Client: The target is small ribosomal subunit protein bS6 from Spirochaetota.

Target sequence: MTKYEMMIVFDEDELAFDQCKEFLYTTLKNSDVKITEEKDMGMKDLAYEINRKKRGHYYLLNIEADSKKLLDVQKLFKISKCVLRYINLNAEE

Starting nanobody, numbered sequentially along the chain: QVQLVESGGGLVQAGGSLRLSCAASGYIRGIYAMGWYRQAPGKERELVAGIYLFDGDTYYADSVKGRFTISRDNAKNTVYLQMNSLKPEDTAVYYCAATDFRRPDGYYWGQGTQVTVSS

This is the structural model for those sequences.
Amino acid sequence: MTKYEMMIVFDEDELAFDQCKEFLYTTLKNSDVKITEEKDMGMKDLAYEINRKKRGHYYLLNIEADSKKLLDVQKLFKISKCVLRYINLNAEE
Amino acid sequence: QVQLVESGGGLVQAGGSLRLSCAASGYIRGIYAMGWYRQAPGKERELVAGIYLFDGDTYYADSVKGRFTISRDNAKNTVYLQMNSLKPEDTAVYYCAATDFRRPDGYYWGQGTQVTVSS
């Protein structure tokens, strides 16, 4: 189990925020990811426009996860309509 | 703290090219986006180009599309702006900017580098 800092930017235009949060929690739980801290940062401007979208809902997490299982989570994020952008940083490096 | 150092500015004739560099140092682990802004005398600072560091997605202002290319070298924590087909209206101070995903509404700024395009 390794500590990570995760940032997710949700696309609320495609699905409601509550649906995107449920997707996040279910996906993390199914991969045995432990959430140690979370912060809803709210709607904010993107640093630069993505797919003609200028804003997203920023959600910040501290997690503990197995690195192989976290790869499976990232694959699901890549195909989800909920996720505009995600970052996972190893907090122990 | 994060420090950004620009280089590569100078005087060039219209139609010419310049390549700007921005080297990032300090506590850079959370820097997820970097880009270039410019400010001509008497004008507001405007976004020129940006890049997201983890996936490489880019953005360009309409005024520079097709002429400018932003790129990165992760091994050196450096972002580049290749400026081709330069016009006198590109004359400005060019500033490197960076943002940390933990504070997405704050920017780190470099000191700027002058680009002057003569006709």

Consultant: Every structure and every effect on binding described here comes from computation, not from measurement.

Client: What happens with valine in place of Gly50, in the binder's CDR2?

Consultant: That mutant scores far below the starting design, which remains the parent. Gly50 just grazes the target's Tyr48, and with valine there is no reliable model of the complex. A branched side chain may simply not fit where glycine has only a hydrogen.

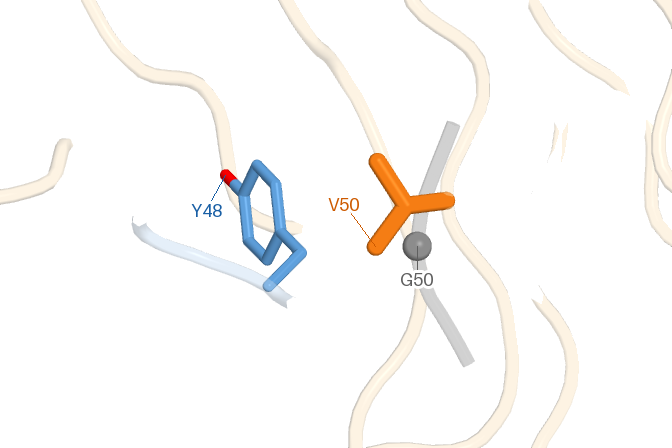
Valine in place of Gly50 beside target Tyr48, with the old residue in gray, the new in orange and the target in blue. Only one of the repeated predictions is pictured each time, with dashes for its possible hydrogen bonds; only those that persist from model to model count as bonds in the text.

Client: And aspartate in place of Tyr32, in CDR1?

Consultant: It is predicted to improve binding, and this mutant becomes the parent. The tyrosine lies against the target's Met7 and Ile87. Aspartate keeps the Ile87 contact and forms a salt bridge with target Arg85, a charge pairing that plausibly explains the gain. Elsewhere on the binder, Asp57 gives up its own bridge to Arg85, and Arg29 settles against target Leu89.

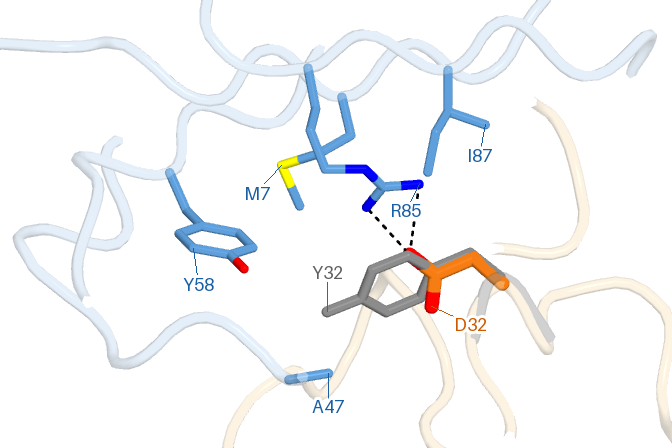
Aspartate in place of Tyr32, with target Met7, Arg85 and Ile87.

Client: What about proline in place of Gly50?

Consultant: The substitution is computed to be highly unfavorable. The parent's glycine lightly touches target Tyr48, but the mutant cannot be placed on the target with confidence. Proline adds bulk, restricts the backbone and removes an amide hydrogen, any of which could disturb this spot.

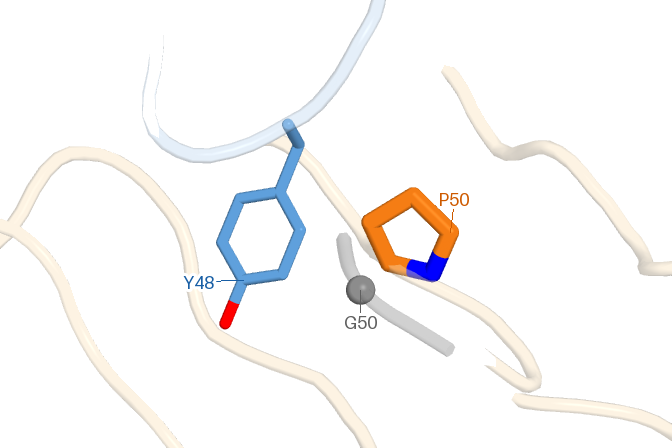
Proline in place of Gly50, next to target Tyr48.

Client: Suppose we combine leucine in place of Phe54, in CDR2, with valine in place of Thr99, in CDR3.

Consultant: Together they are predicted to impair binding severely. In the parent, Phe54 rests on the target's hydrophobic Ile87 and Leu89, while Thr99 brushes target Ala47. The mutant has no dependable binding arrangement to inspect. Losing the aromatic ring may matter, but the two effects cannot be separated.

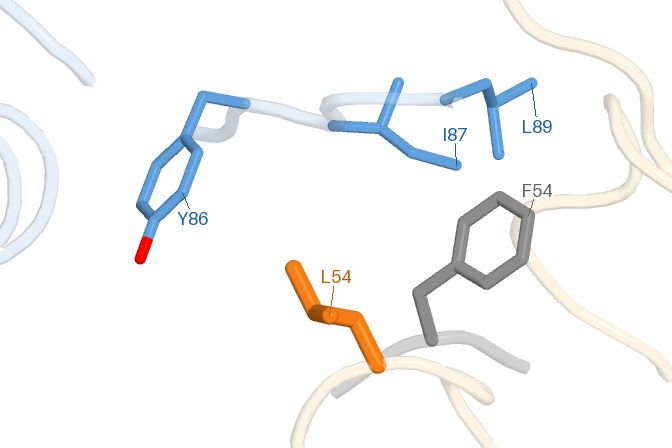
Leucine in place of Phe54, with target Tyr86, Ile87 and Leu89.

Client: How about aspartate in place of Tyr52, in CDR2, plus glutamine in place of Arg102, in CDR3?

Consultant: This mutant scores far below the parent. Tyr52 hydrogen-bonds to the backbone of target Ala47 and Tyr48 and lies against both, as well as Ile50 and Arg85. Arg102 forms a salt bridge with target Glu5. The mutant sits differently, with Asp52 pairing with the target's Lys54 and Arg85, and Gln102 leaning on its Ile87. The new salt bridges apparently cannot repay what is lost, though neither substitution can be blamed alone.

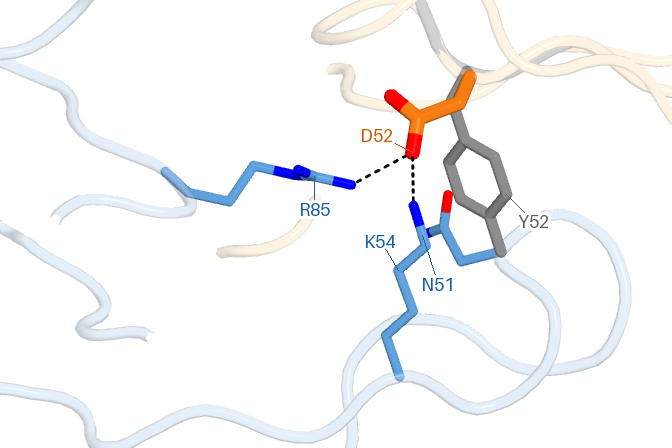
Aspartate in place of Tyr52, with the old binder laid onto the new pose near target Asn51, Lys54 and Arg85.

Client: What does isoleucine in place of Phe101 do in CDR3?

Consultant: It is predicted to be very harmful. The phenyl ring spreads over the target's Met7, Leu60, Ile87 and Leu89, a hydrophobic patch on its strands. Isoleucine reaches only Met7 and Ile87, and binder Arg29 also loses touch with Leu89. This suggests the patch needs breadth as well as a nonpolar surface.

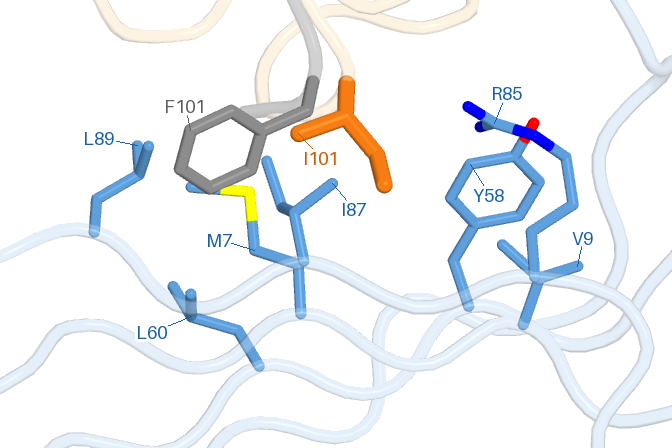
Isoleucine in place of Phe101, among target residues including Met7, Leu60, Ile87 and Leu89.

Client: And leucine in place of Gly50?

Consultant: It scores far below the parent. Glycine's light contact with target Tyr48 disappears, leucine finds no lasting partner, and the binder shifts. Tyr48 also loses its packing against binder Ala33 and its hydrogen bonds with the backbone of binder Met34 and Gly35. Glycine seems to leave the room Tyr48 needs to sit against CDR1.

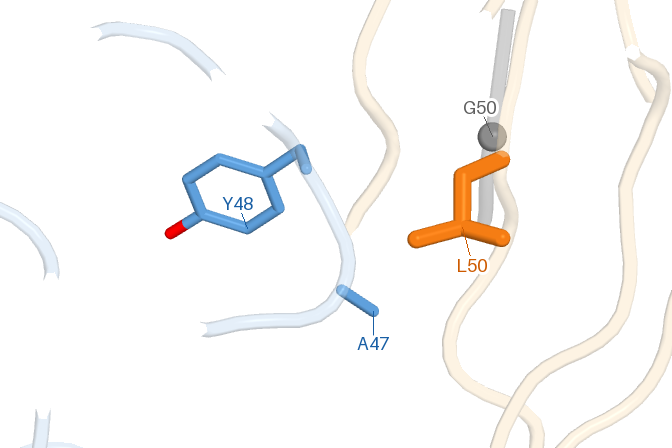
Leucine in place of Gly50, with target Ala47 and Tyr48.

Client: What of tyrosine in place of Arg103, in CDR3?

Consultant: That is predicted to be harmless, scoring about level with the parent, and it is not carried forward. Neither side chain makes a persistent contact with the target, which probably explains why exchanging a charge for a ring matters so little.

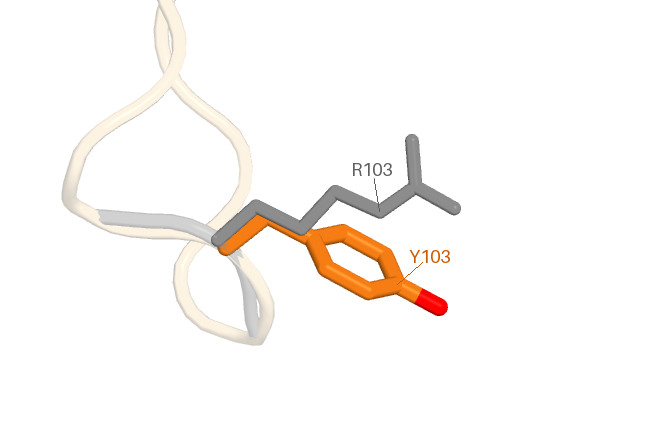
Tyrosine in place of Arg103, with no target residue close enough to draw.

Client: How does arginine in place of Gly35, in CDR1, fare?

Consultant: It is computed to be strongly unfavorable. Gly35 hydrogen-bonds to target Tyr48 through its backbone, and the mutant yields no trustworthy placement on the target. A backbone contact does not make a position free to vary: the long, charged side chain may crowd Tyr48 or the binder's own fold.

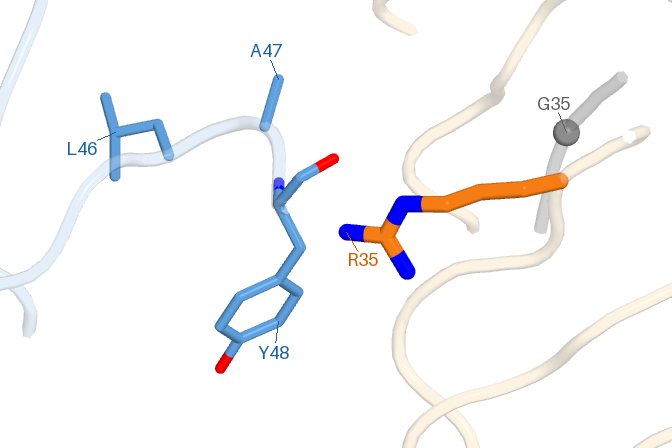
Arginine in place of Gly35, with target Leu46, Ala47 and Tyr48.

Client: And valine in place of Ala97, at the base of CDR3?

Consultant: This is predicted to impair binding greatly. Alanine skims target Tyr48, whereas valine holds no consistent contact, and binder Asp55 loses its salt bridge with target Arg85. Extra bulk near Tyr48 may alter how the binder sits, although the contacts do not fully explain so large a drop.

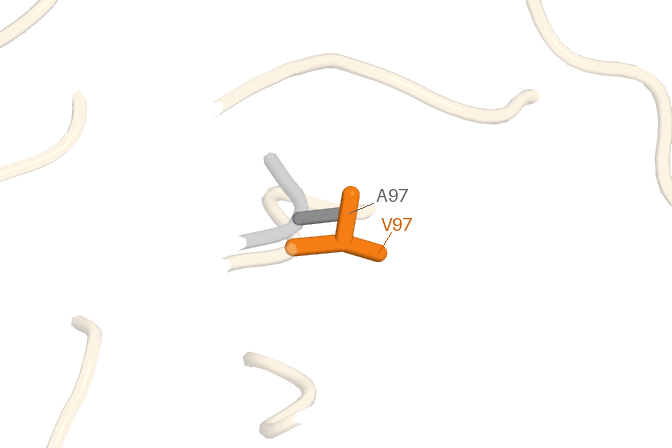
Valine in place of Ala97, with no target residue near enough to show.

Client: What about isoleucine in place of Asp57, in CDR2?

Consultant: It scores above the parent and is carried forward. Asp57 has no stable target contact in the parent, having lost its bridge to target Arg85 with the arrival of binder Asp32. Isoleucine nestles against target Ile50, so the benefit likely comes from turning an idle charge into a hydrophobic contact.

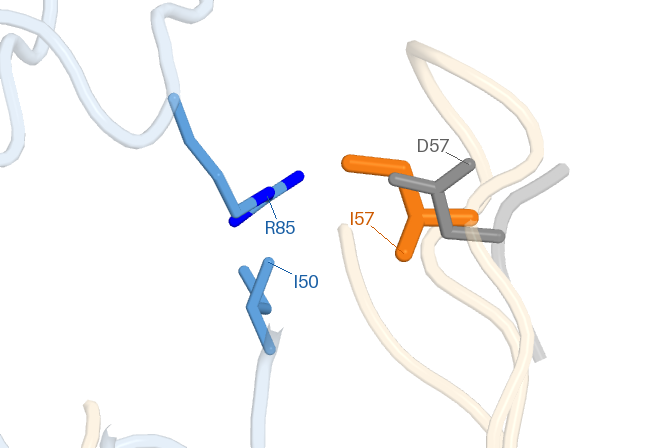
Isoleucine in place of Asp57, with target Ile50 and Arg85.

Client: Take threonine in place of Ile28, in CDR1, together with serine in place of Gly106, in CDR3.

Consultant: The pair is predicted to be helpful, and both join the parent. Neither position steadily touches the target before or after. Binder Arg29, however, trades a salt bridge with target Glu5 for a hydrogen bond to the backbone of target Glu93. An indirect effect on loop shape is possible, but neither substitution can be credited separately.

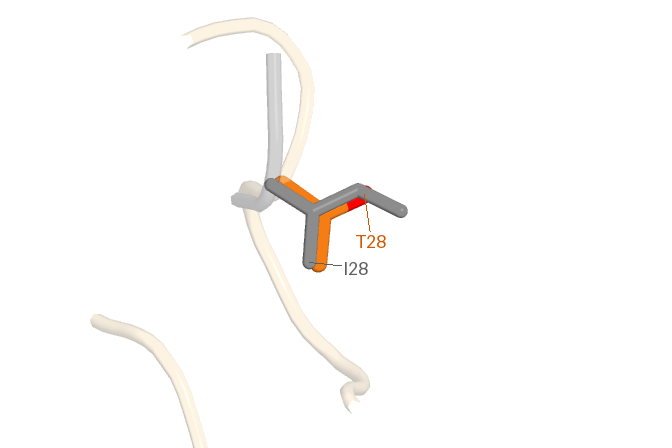
Threonine in place of Ile28, with no target residue within drawing range.

Client: And asparagine in place of Thr99?

Consultant: That is computed to be favorable, making this mutant the parent. At this stage the binder's Thr99 has no sustained target contact, and asparagine only brushes target Ala47. So faint a contact does not really explain the gain.

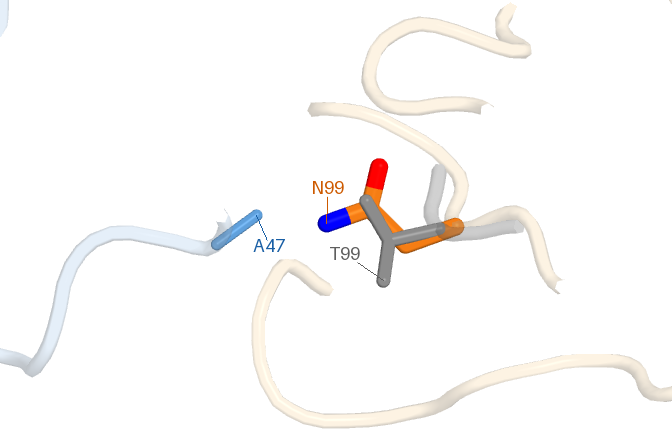
Asparagine in place of Thr99, beside target Ala47.

Client: What happens with glutamate in place of Asp55, in CDR2?

Consultant: The mutant scores below the parent. Either acid forms the salt bridge with target Arg85, but with glutamate, binder Tyr52 no longer rests on target Ala47, nor binder Arg29 on target Glu93. Accommodating the longer side chain may nudge other contacts out of position.

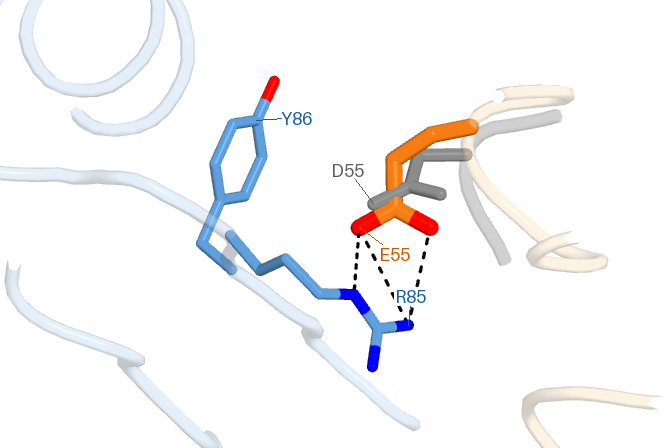
Glutamate in place of Asp55, with target Arg85 and Tyr86.

Client: How about aspartate in place of Arg102?

Consultant: It is predicted to be severely harmful. The salt bridge with target Glu5 is gone, and aspartate only grazes the target's Met41 and Lys44. Binder Tyr107 gains a hydrogen bond to the backbone of target Ala47, but binder Arg29 loses its hold on target Leu89 and Glu93. Replacing Glu5's positive partner with another acid is the likely cost.

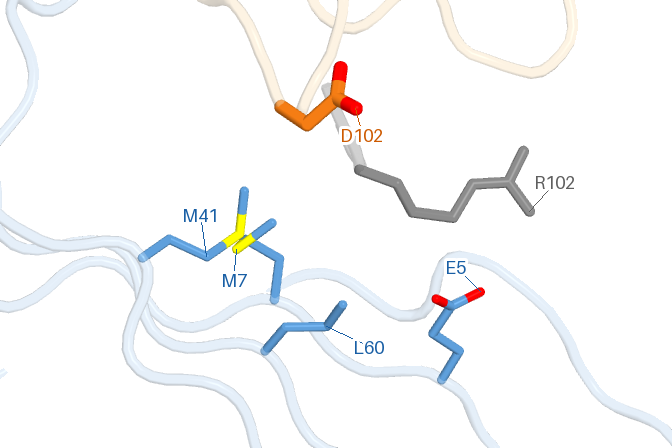
Aspartate in place of Arg102, with target Glu5, Met7, Met41 and Leu60.

Client: And serine in place of Gly50?

Consultant: Serine scores far below the parent. It presses on target Tyr48 more than glycine does, and the backbones of binder Tyr52 and Ile57 gain hydrogen bonds to that residue. Yet Tyr48 loses its contacts with binder Ala33, Met34 and Gly35, as it does with leucine. Even a small side chain appears to dislodge it from its seat.

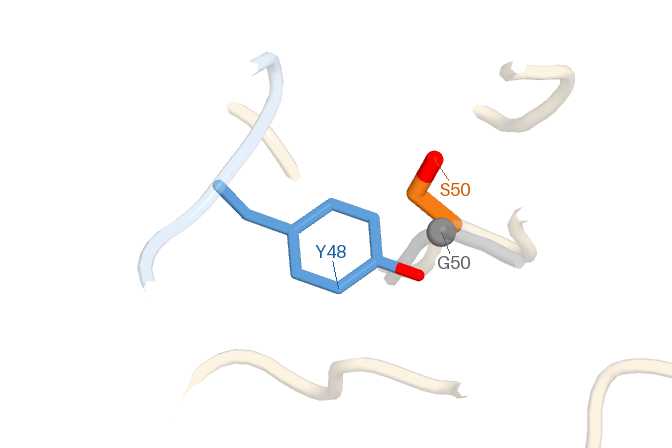
Serine in place of Gly50, beside target Tyr48.

Client: What about serine in place of Arg102 along with histidine in place of Tyr107, both in CDR3?

Consultant: The combination is computed to be unfavorable. Serine gives up the bridge to target Glu5 and merely skims the target's Met7, Met41 and Lys44, while histidine loses tyrosine's faint touch on target Ala47. Binder Arg29 leaves target Glu93 to pair with Glu5, and binder Asp105 stops packing against Lys44. Losing Arg102 is a plausible cause, but this mutant does not isolate it.

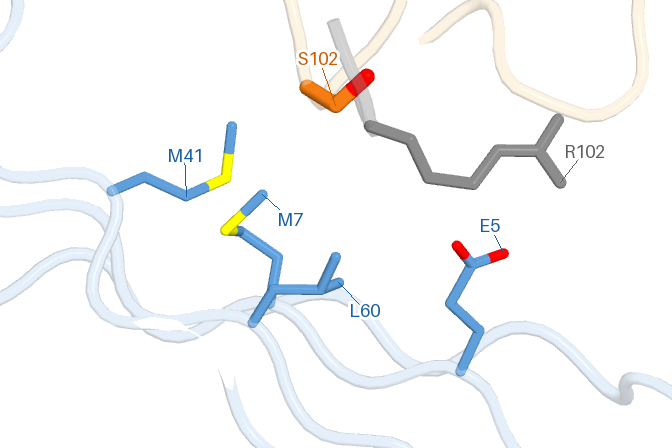
Serine in place of Arg102, with target Glu5, Met7, Met41 and Leu60.

Client: What does threonine in place of Phe54 do?

Consultant: It is predicted to impair binding. The ring's packing against target Ile87 and Leu89 gives way to a marginal contact with target Arg85, and binder Asp105 no longer lies against target Lys44. Threonine is probably too small to cover that hydrophobic surface.

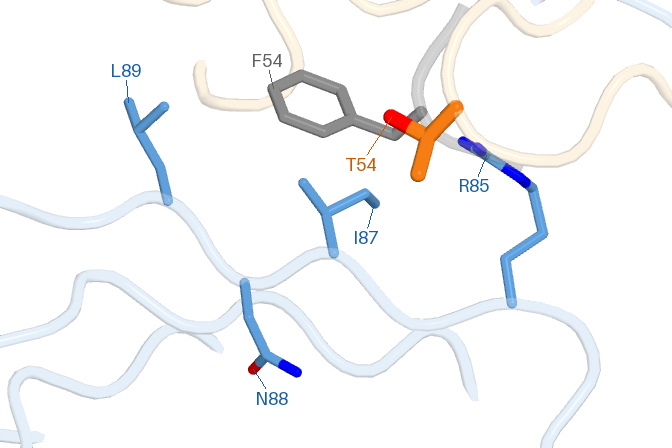
Threonine in place of Phe54, with target Arg85, Ile87, Asn88 and Leu89.

Client: And tryptophan in place of Gly30, in CDR1?

Consultant: That mutant scores below the parent. Glycine lightly touches target Leu89, whereas tryptophan hydrogen-bonds to target Glu5. Binder Arg29 also pairs with Glu5 and stops packing against target Glu93. Meanwhile Glu5 loses its contact with binder Phe101 and its salt bridge with binder Arg102, so the new partners seem to displace more useful ones.

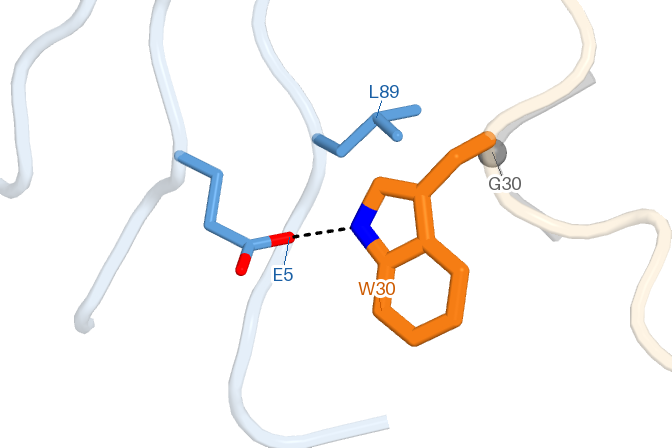
Tryptophan in place of Gly30, with target Glu5 and Leu89.

Client: Which design comes out best overall?

Consultant: The one with threonine in place of Ile28, aspartate in place of Tyr32, isoleucine in place of Asp57, asparagine in place of Thr99 and serine in place of Gly106. It scores far above the starting design, and its interface is predicted with confidence.

Final sequence: QVQLVESGGGLVQAGGSLRLSCAASGYTRGIDAMGWYRQAPGKERELVAGIYLFDGITYYADSVKGRFTISRDNAKNTVYLQMNSLKPEDTAVYYCAANDFRRPDSYYWGQGTQVTVSS

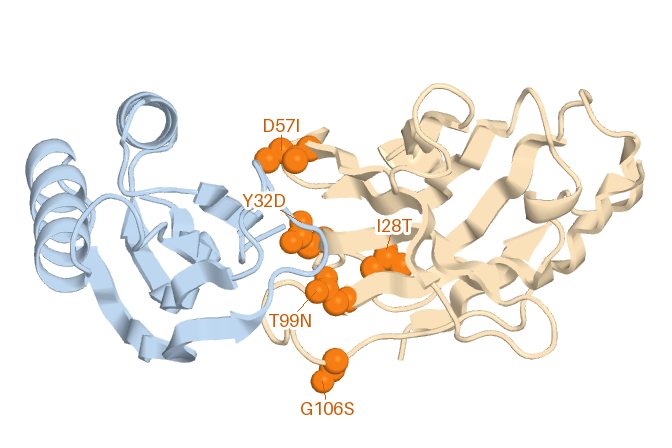
The whole final complex, with the target in pale blue, the binder in pale orange and the side chains that differ from the start as orange spheres.

Client: So what does this target want from a binder?

Consultant: The predictions favor, first, room for the target's Tyr48. The binder surrounds this loop residue with Ala33, framework Leu47, Tyr52 and Tyr59, and hydrogen-bonds to it through the backbone of Met34 and Gly35. Nearby, glycine is preferred at binder positions 50 and 35, and alanine at 97.

Second, they favor hydrophobic cover: the binder's aromatic Phe101 and Phe54 over the patch formed by target Met7, Ile87 and Leu89, and its Ile57 against target Ile50.

Third, they favor matched charges, with binder Asp32 and Asp55 at target Arg85, binder Arg102 at target Glu5, and binder Asp105 at target Lys44. Binder Arg29 hydrogen-bonds to the backbone of target Asn90 and Glu93, though its role and that of Asp105 rest on modelled contacts alone.

The predictions argue against adding bulk around the target's Tyr48, shrinking the binder's two contact phenylalanines, lengthening its Asp55, or breaking the pairing of its Arg102 with target Glu5.